# An antibody Fv against a Pseudoalteromonas DUF2750 protein

The target is a DUF2750 domain-containing protein from Pseudoalteromonas. Its site combines a helix bearing leucines, a histidine and acidic residues, strands that offer isoleucines, and loops rich in small and acidic residues.

Target sequence: MSEHLERINDFVNQLKHSQQAFVLSSESGLLIAQSEFNDERDALLIWSSSEMAQQQCKGEWQHFNVIEINFDDVVDLLPHLREDELLIGLDLSDEQIAIELEADSLLEALSND

The binder is an antibody Fv, made of heavy-chain (HC) and light-chain (LC) variable domains.

Starting design: VH: QVQLQESGPGLVKPSETLSLTCTVSGFGINYFLNHWVRQAPGKGLEWLGVISLDRGTNYNTPFTSRLTISVDTSKNQFSLKLSSVTAADTAVYYCARGITPLIPHWGQGTLVTVSS VL: EIVLTQSPDFQSVTPKEKVTITCRASQSVGNNLHWYQQKPDQSPKLLIKHATILLSGIPSRFSGSGSGTDFTLTINSLEAEDAATYYCQQVSQLPLTFGQGTKLEIK

Backbone model:
């Protein structure tokens, strides 16, 4: 199993277990970053832990606040990312770039038993 | 396919409050920026304000004393109230939505005329 | 407040010609500039995000360029259905602002 797929599975398992994920929010909306792999795409950044998300509230992102988003709301949000042509980026940290995938791919993974 | 639809009175008397509602189809969460934008006849687009995830609002400076934007998540609606209107407030009013401040989703617009 | 100034305000154009519309910001907005098309009696439609990125379903004759303060929307080989008013919008800071618009009409 590739490291990419392992990180996706880890995020999915953590989200199913905790029933929550975290996003960064400001008066300008949720944090969206340019894709590391396709500069014509942007990604909504989302974290499996509040601590990981908080570590990114620095520099140009110092004005963002960590907002909890529950499992059902993540599921409801994902189709809107697809409609807006947004990727989703998982668990960005100082050590690792975010794992980027299509919103429908994450939605399918969350729907599996 | 997000759809937004404005509703409310097309005629409002001067000094009264203009009240509009935007109904959004297809979702029950409140993680979007919900905007109101207006366009006076023959003029350009004017951003009025936004309500965000945490119910925080930001209003364009000329409107801070007269404008209220609110949300009712149980009905998938957000609303505009503009008090003390004058003829200068005659415009097509659009509701609009995006995850970011760029605005990919617009309602069809509703003309509101302020007249005696 | 960031003021966006478009040029020209109005242009009468012949089909198949190249059209260039400019937008100048009063201070740098990086690539936080977007272009909208508004046809008569319709709501605005997002064409280009982040100055250069064409949305899916928008004809390839449209393109955007620029960063910072000077931006250009180009229509290569104008079609009749491109008769509309075009707006730039900045999202670098609140309040969000639009340019005054550029109206294109077919000769």
């Amino acid at each position: 199993m590739s490291e990419h797929l392992e990180r996706i599975n880890d995020f999915v398992n953590q989200l199913k277990h905790s029933q929550q994920a975290f996003v960064l929010s400001s008066e300008s909306g949720l944090l969206i970053a340019q894709s590391e792999f396709n500069d014509e795409r942007d990604a909504l950044l989302i974290w499996s832990s509040s601590e990981m998300a908080q570590q990114q509230c620095k520099g140009e992102w110092q004005h963002f606040n960590v907002i909890e988003i529950n499992f059902d709301d993540v599921v409801d949000l994902l189709p809107h990312l697809r409609e807006d042509e947004l990727l989703i980026g998982l668990d960005l940290s100082d050590e690792q770039i975010a794992i980027e995938l299509e919103a429908d791919s994450l939605l399918e993974a969350l729907s599996n038993d | 396919q997000v759809q937004l639809q404005e509703s409310g009175p097309g005629l409002v008397k001067p000094s009264e409050t203009l009240s509009l509602t935007c109904t959004v189809s297809g979702f029950g969460i409140n993680y979007f920026l919900n905007h109101w934008v207006r366009q006076a006849p023959g003029k350009g687009l004017e951003w009025l304000g936004v309500i965000s995830l945490d119910r925080g609002t930001n209003y364009n400076t000329p409107f801070t004393s007269r404008l209220t934007i609110s949300v009712d998540t149980s009905k998938n609606q957000f609303s505009l109230k503009l008090s003390s209107v004058t003829a200068a407030d005659t415009a097509v009013y659009y509701c609009a939505r995006g995850i970011t401040p760029l605005i990919p989703h617009w309602g069809q617009g509703t003309l509101v005329t302020v007249s005696s | 407040e960031i003021v966006l100034t478009q040029s020209p305000d109005f242009q009468s154009v012949t089909p198949k010609e190249k059209v260039t519309i400019t937008c100048r910001a009063s201070q740098s907005v990086g690539n936080n500039l977007h272009w909208y098309q508004q046809k008569p009696d319709q709501s605005p439609k997002l064409l280009i995000k982040h100055a250069t990125i064409l949305l899916s379903g928008i004809p390839s004759r449209f393109s955007g360029s620029g960063s910072g303060t000077d931006f250009t929307l180009t229509i290569n080989s104008l079609e009749a259905e491109d008769a509309a008013t075009y707006y730039c919008q900045q999202v670098s800071q609140l309040p969000l602002t639009f340019g005054q618009g550029t109206k294109l009409e077919i000769k």

Numbering is sequential along each chain and follows no antibody scheme. All structures and outcomes here are computed predictions, untested by experiment. Each mutant adds one substitution to the running best, which at first is the starting design.

## HC CDR1 and the target helix

HC Y31V replaces a tyrosine that rests against target Ile69 and Asp73 and hydrogen-bonds to the aspartate. If you make this substitution, predicted binding goes down. The mutant cannot be placed reliably, so its contacts are unknown. Valine has neither tyrosine's reach nor its hydroxyl, and either loss could matter.

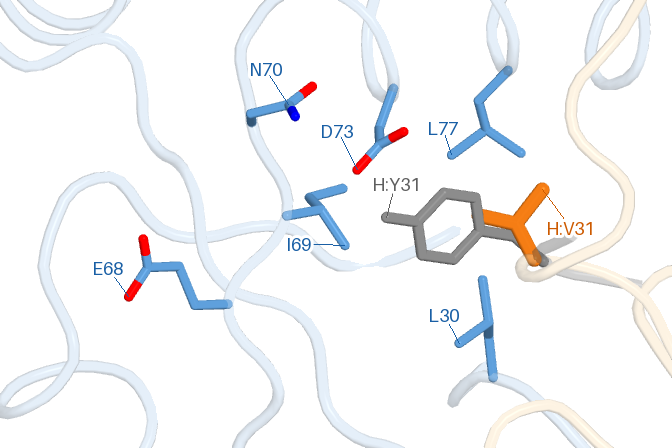
HC Y31V near target Ile69 and Asp73, with the old side chain in gray, the new one in orange and target residues in blue. The close-ups each come from a single predicted structure, whose polar contacts are dashed; the text counts only contacts that most of the models share.

HC F32Y adds a hydroxyl to the neighboring ring, which lies against target Leu77 and His80. What it produces is weaker predicted binding. No dependable arrangement of the complex emerges, but the hydroxyl may crowd the helix or become buried without a partner.

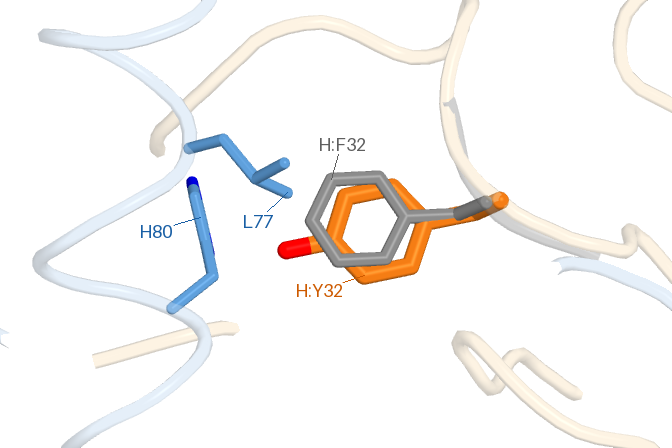
HC F32Y beside target Leu77 and His80.

HC I29V trims an isoleucine that has no consistent contact with the target. In silico, the mutant's affinity declines relative to the running best. Its position on the target is uncertain, and direct contacts do not explain the result. HC Ile29 may support the loop from within, positioning the aromatic residues around it.

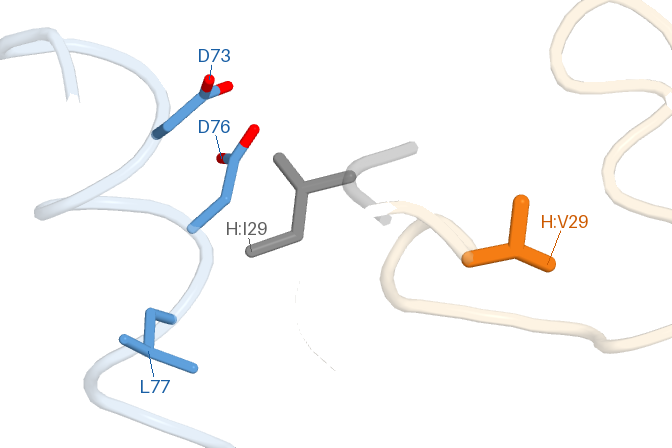
HC I29V, laid onto the earlier design's pose, with target Asp73, Asp76 and Leu77.

HC I29Y puts a large ring at that same non-contacting position. Judged against the running best, it confers diminished binding in the model, again without a trustworthy pose. Since smaller and larger side chains both lose ground, the loop probably depends on isoleucine's particular fit.

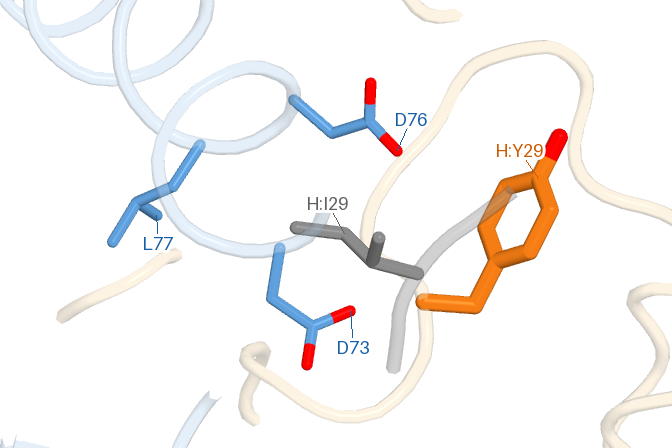
HC I29Y with target Asp73, Asp76 and Leu77.

## The CDR3 loops and LC CDR2

HC I99D places a carboxylate in CDR3, where isoleucine nestles against target Leu81 and Leu86. Taken on its own, it appears to strongly disfavor predicted binding. The model settles on no clear binding mode. Stripping water from a charge to bury it among leucines is costly, and nearby target Asp84 could add repulsion.

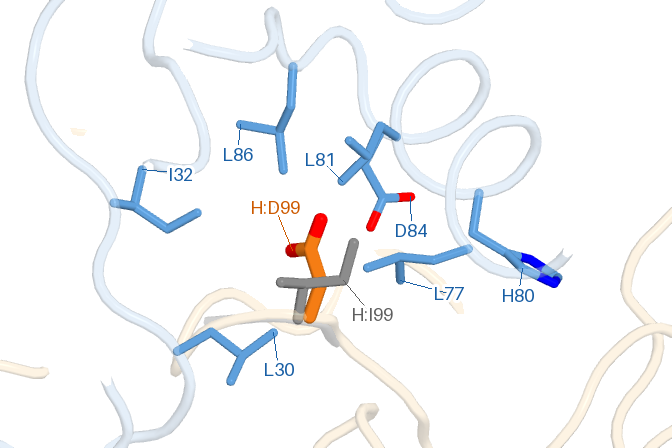
HC I99D, laid onto the earlier design's pose, with target Leu30, Ile32, Leu81, Asp84 and Leu86.

LC I53A shortens a CDR2 side chain that leans on target Glu40. Make this substitution and computed binding drops. The mutant's contacts cannot be assigned, but alanine is probably too short to cover the glutamate, whose methylene groups offer nonpolar surface despite its charged tip.

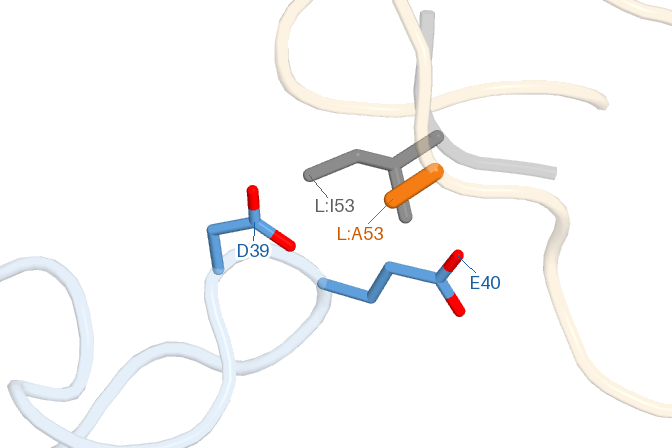
LC I53A beside target Asp39 and Glu40.

LC L94F exchanges a CDR3 leucine touching target Glu27 for an aromatic ring. What it produces is tighter predicted binding, and this mutant becomes the running best. LC Phe94 covers both target Glu27 and Ser28, suggesting that a broad, flat side chain suits this loop.

The heavy chain adjusts too. HC Phe27 gains contact with target Asp76, and HC Ile99 forms a backbone-to-backbone hydrogen bond with target Leu30. Meanwhile, HC Leu53 leaves target Ile67 and HC Ile99 leaves target Leu86. Some of the benefit may therefore come from a change in how the Fv sits.

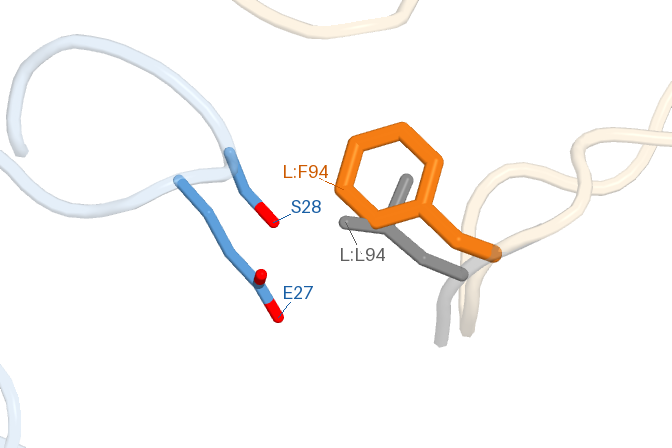
LC L94F beside target Glu27 and Ser28.

HC P104A, made with LC Phe94 in place, replaces a CDR3 proline that only grazes target Asp84. In silico, affinity falls below that of the running best. Alanine grazes the same residue, and LC Lys49 even gains a hydrogen bond to its backbone, so the contacts do not account for the decline. Proline restricts backbone motion and may help hold the loop in shape.

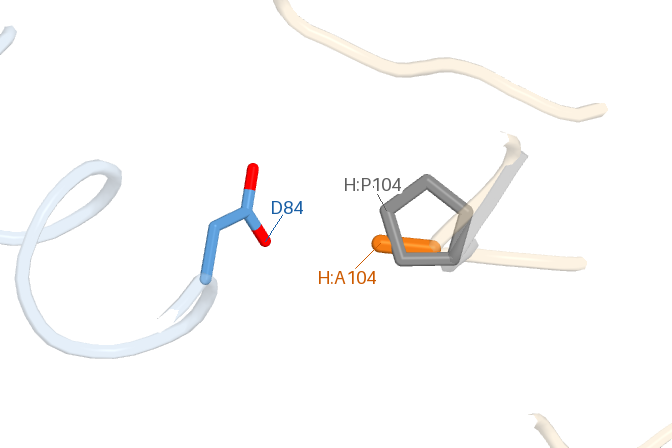
HC P104A near target Asp84.

LC I53T returns to the isoleucine on target Glu40, keeping its branching in a smaller, polar form. Judged against the running best, it confers diminished predicted binding. Threonine only brushes the glutamate, although HC Ile99 gains contact with target His80 and LC Lys49 hydrogen-bonds to the backbone of target Asp84. Together with the alanine mutant, this suggests that the position needs nonpolar bulk.

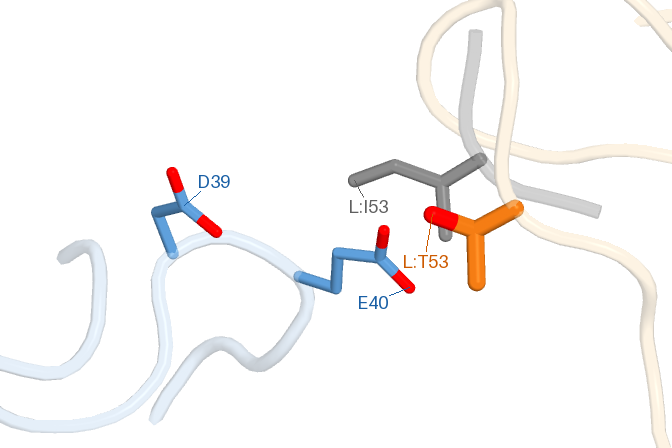
LC I53T beside target Asp39 and Glu40.

## Along the target helix to its acidic tip

HC F27Y adds a hydroxyl to a CDR1 ring that, in this comparison, spans target Asp73, Asp76, Leu77 and His80. Taken on its own, it appears to disfavor binding in the model. Tyrosine retains only the histidine contact, perhaps because accommodating the hydroxyl tilts the ring away from the helix.

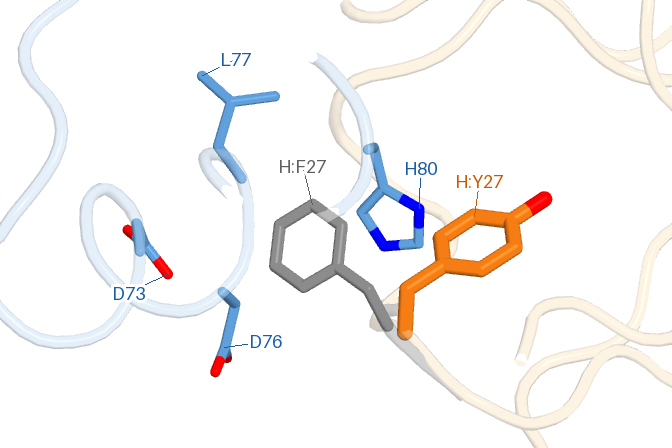
HC F27Y with target Asp73, Asp76, Leu77 and His80.

LC K49V removes a framework lysine that makes only glancing contact with target Asp84 and Glu85. If you make this substitution, predicted binding goes down sharply, and the complex has no well-defined arrangement. Lost charge complementarity is a plausible cause, since lysine can attract carboxylates without pressing against them.

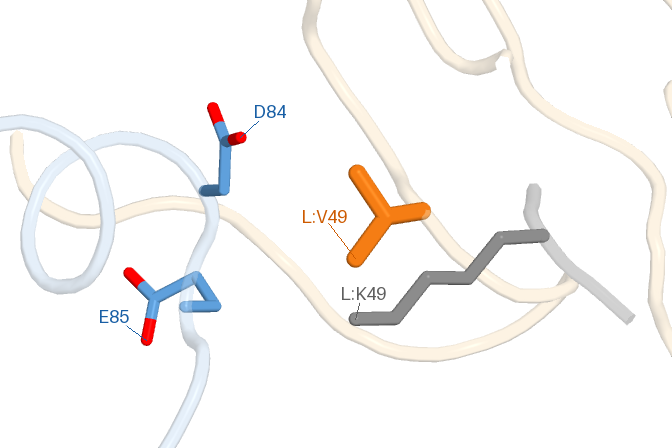
LC K49V near target Asp84 and Glu85.

HC F32K puts a flexible, positively charged side chain in place of the ring that now rests on target His80. What it produces is much weaker predicted binding. The lysine's contacts cannot be established. Read alongside HC F32Y, this suggests a need for a nonpolar ring that the target's nearby acidic residues do not override.

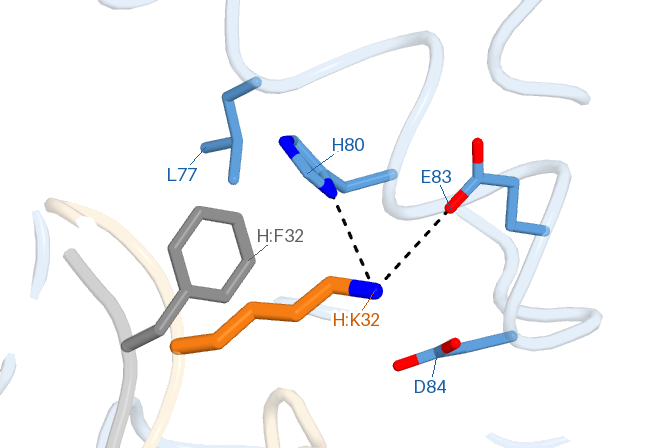
HC F32K with target Leu77, His80, Glu83 and Asp84.

## The target's serine-rich loop and neighboring strand

HC S52N enlarges a CDR2 serine that makes no lasting contact with the target. In silico, affinity improves over the running best, and the substitution is carried forward with LC L94F. Asparagine lightly touches target Ser26 and Glu27, while HC Tyr31 gains contact with target Ile67. The amide may fill a gap at the polar rim, but its contacts are so slight that the benefit could be indirect.

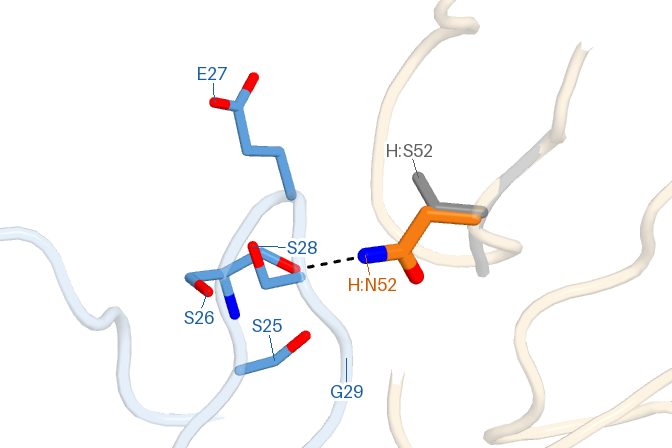
HC S52N beside target Ser26, Glu27 and Ser28.

HC L33N swaps a CDR1 leucine lying over target Ser28 and Gly29 for a polar residue of similar size. Judged against the running best, it confers greatly diminished predicted binding. The new asparagine hydrogen-bonds to the backbone of target Ser28, HC Asn52 bonds to the backbone of target Glu27, and HC Ile99 picks up target His80 and Leu81.

However, HC Ile99 loses its backbone bond with target Leu30, HC Pro101 leaves target Ser28, and HC Tyr31 leaves target Ile67. The new hydrogen bonds largely replace bonds to water, so they probably cannot repay the loss of leucine's close fit.

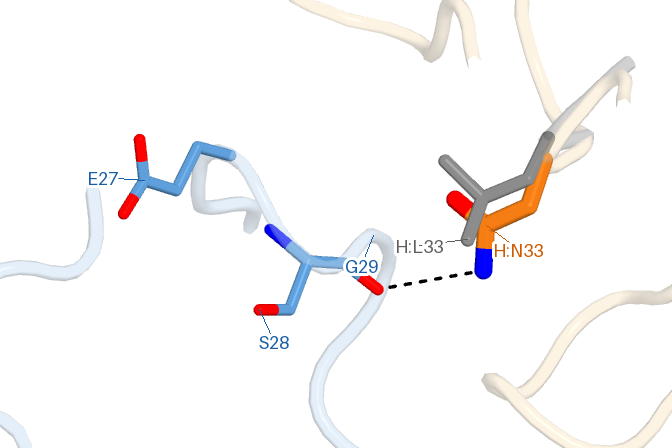
HC L33N beside target Glu27, Ser28 and Gly29.

HC Y31L replaces the tyrosine that now covers target Ile67, Ile69 and Asp73 and still hydrogen-bonds to the aspartate. Taken on its own, it appears to disfavor computed binding. Leucine merely skims target Leu30, Ile69 and Asp73, while HC Arg97 and the backbone of HC Phe27 gain hydrogen bonds to target His80. As with valine, an aliphatic side chain seems unable to stand in for the ring and hydroxyl.

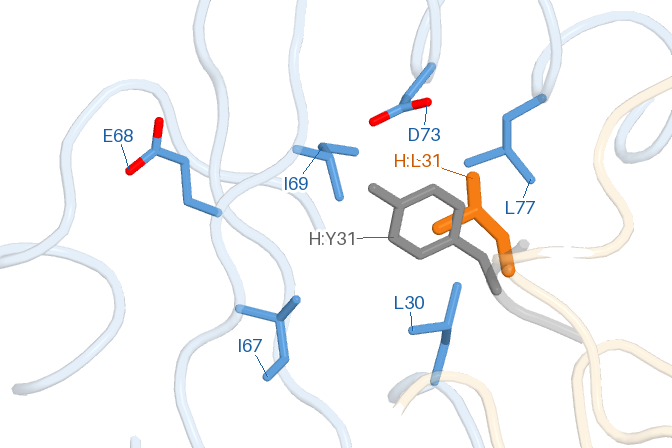
HC Y31L with target Leu30, Ile67, Ile69 and Asp73.

## The interface as a whole

The best design overall carries LC L94F and HC S52N. It is predicted to bind far better than the starting design, with moderate confidence in the modelled interface.

Final design: VH: QVQLQESGPGLVKPSETLSLTCTVSGFGINYFLNHWVRQAPGKGLEWLGVINLDRGTNYNTPFTSRLTISVDTSKNQFSLKLSSVTAADTAVYYCARGITPLIPHWGQGTLVTVSS VL: EIVLTQSPDFQSVTPKEKVTITCRASQSVGNNLHWYQQKPDQSPKLLIKHATILLSGIPSRFSGSGSGTDFTLTINSLEAEDAATYYCQQVSQFPLTFGQGTKLEIK

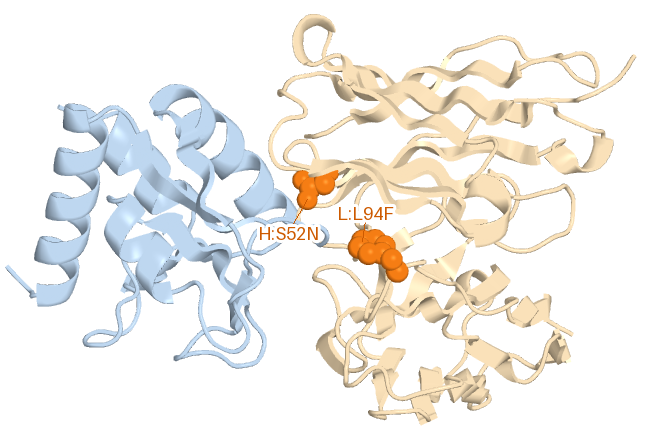
The final complex, with the target in pale blue, the binder in pale orange, and LC Phe94 and HC Asn52 as orange spheres.

On the helix, the predictions favor phenylalanines at HC 27 and 32, both resting on target His80 in the final model, and a tyrosine at HC 31 bridging target Asp73 and the strand isoleucines. HC Ile99 supplies a hydrophobic side chain against target Leu30 and Ile32, plus a backbone hydrogen bond. Around the serine-rich loop, they favor nonpolar cover from HC Leu33 and LC Phe94, with HC Asn52 at the edge.

Near the acidic residues, they favor a positive charge at LC 49 and nonpolar bulk at LC 53. Modelled hydrogen bonds from HC His105, LC His50 and LC Ser56 reach target Asp84, Asp42 and Glu85, respectively, although no mutant probes them.

The predictions argue most strongly against charge at HC 32 or 99, a polar replacement for HC Leu33, and removal of LC Lys49. They also discourage adding hydroxyls to the helix-facing phenylalanines, and they favor keeping HC Ile29 and Pro104, which may shape their loops while making little or no contact with the target.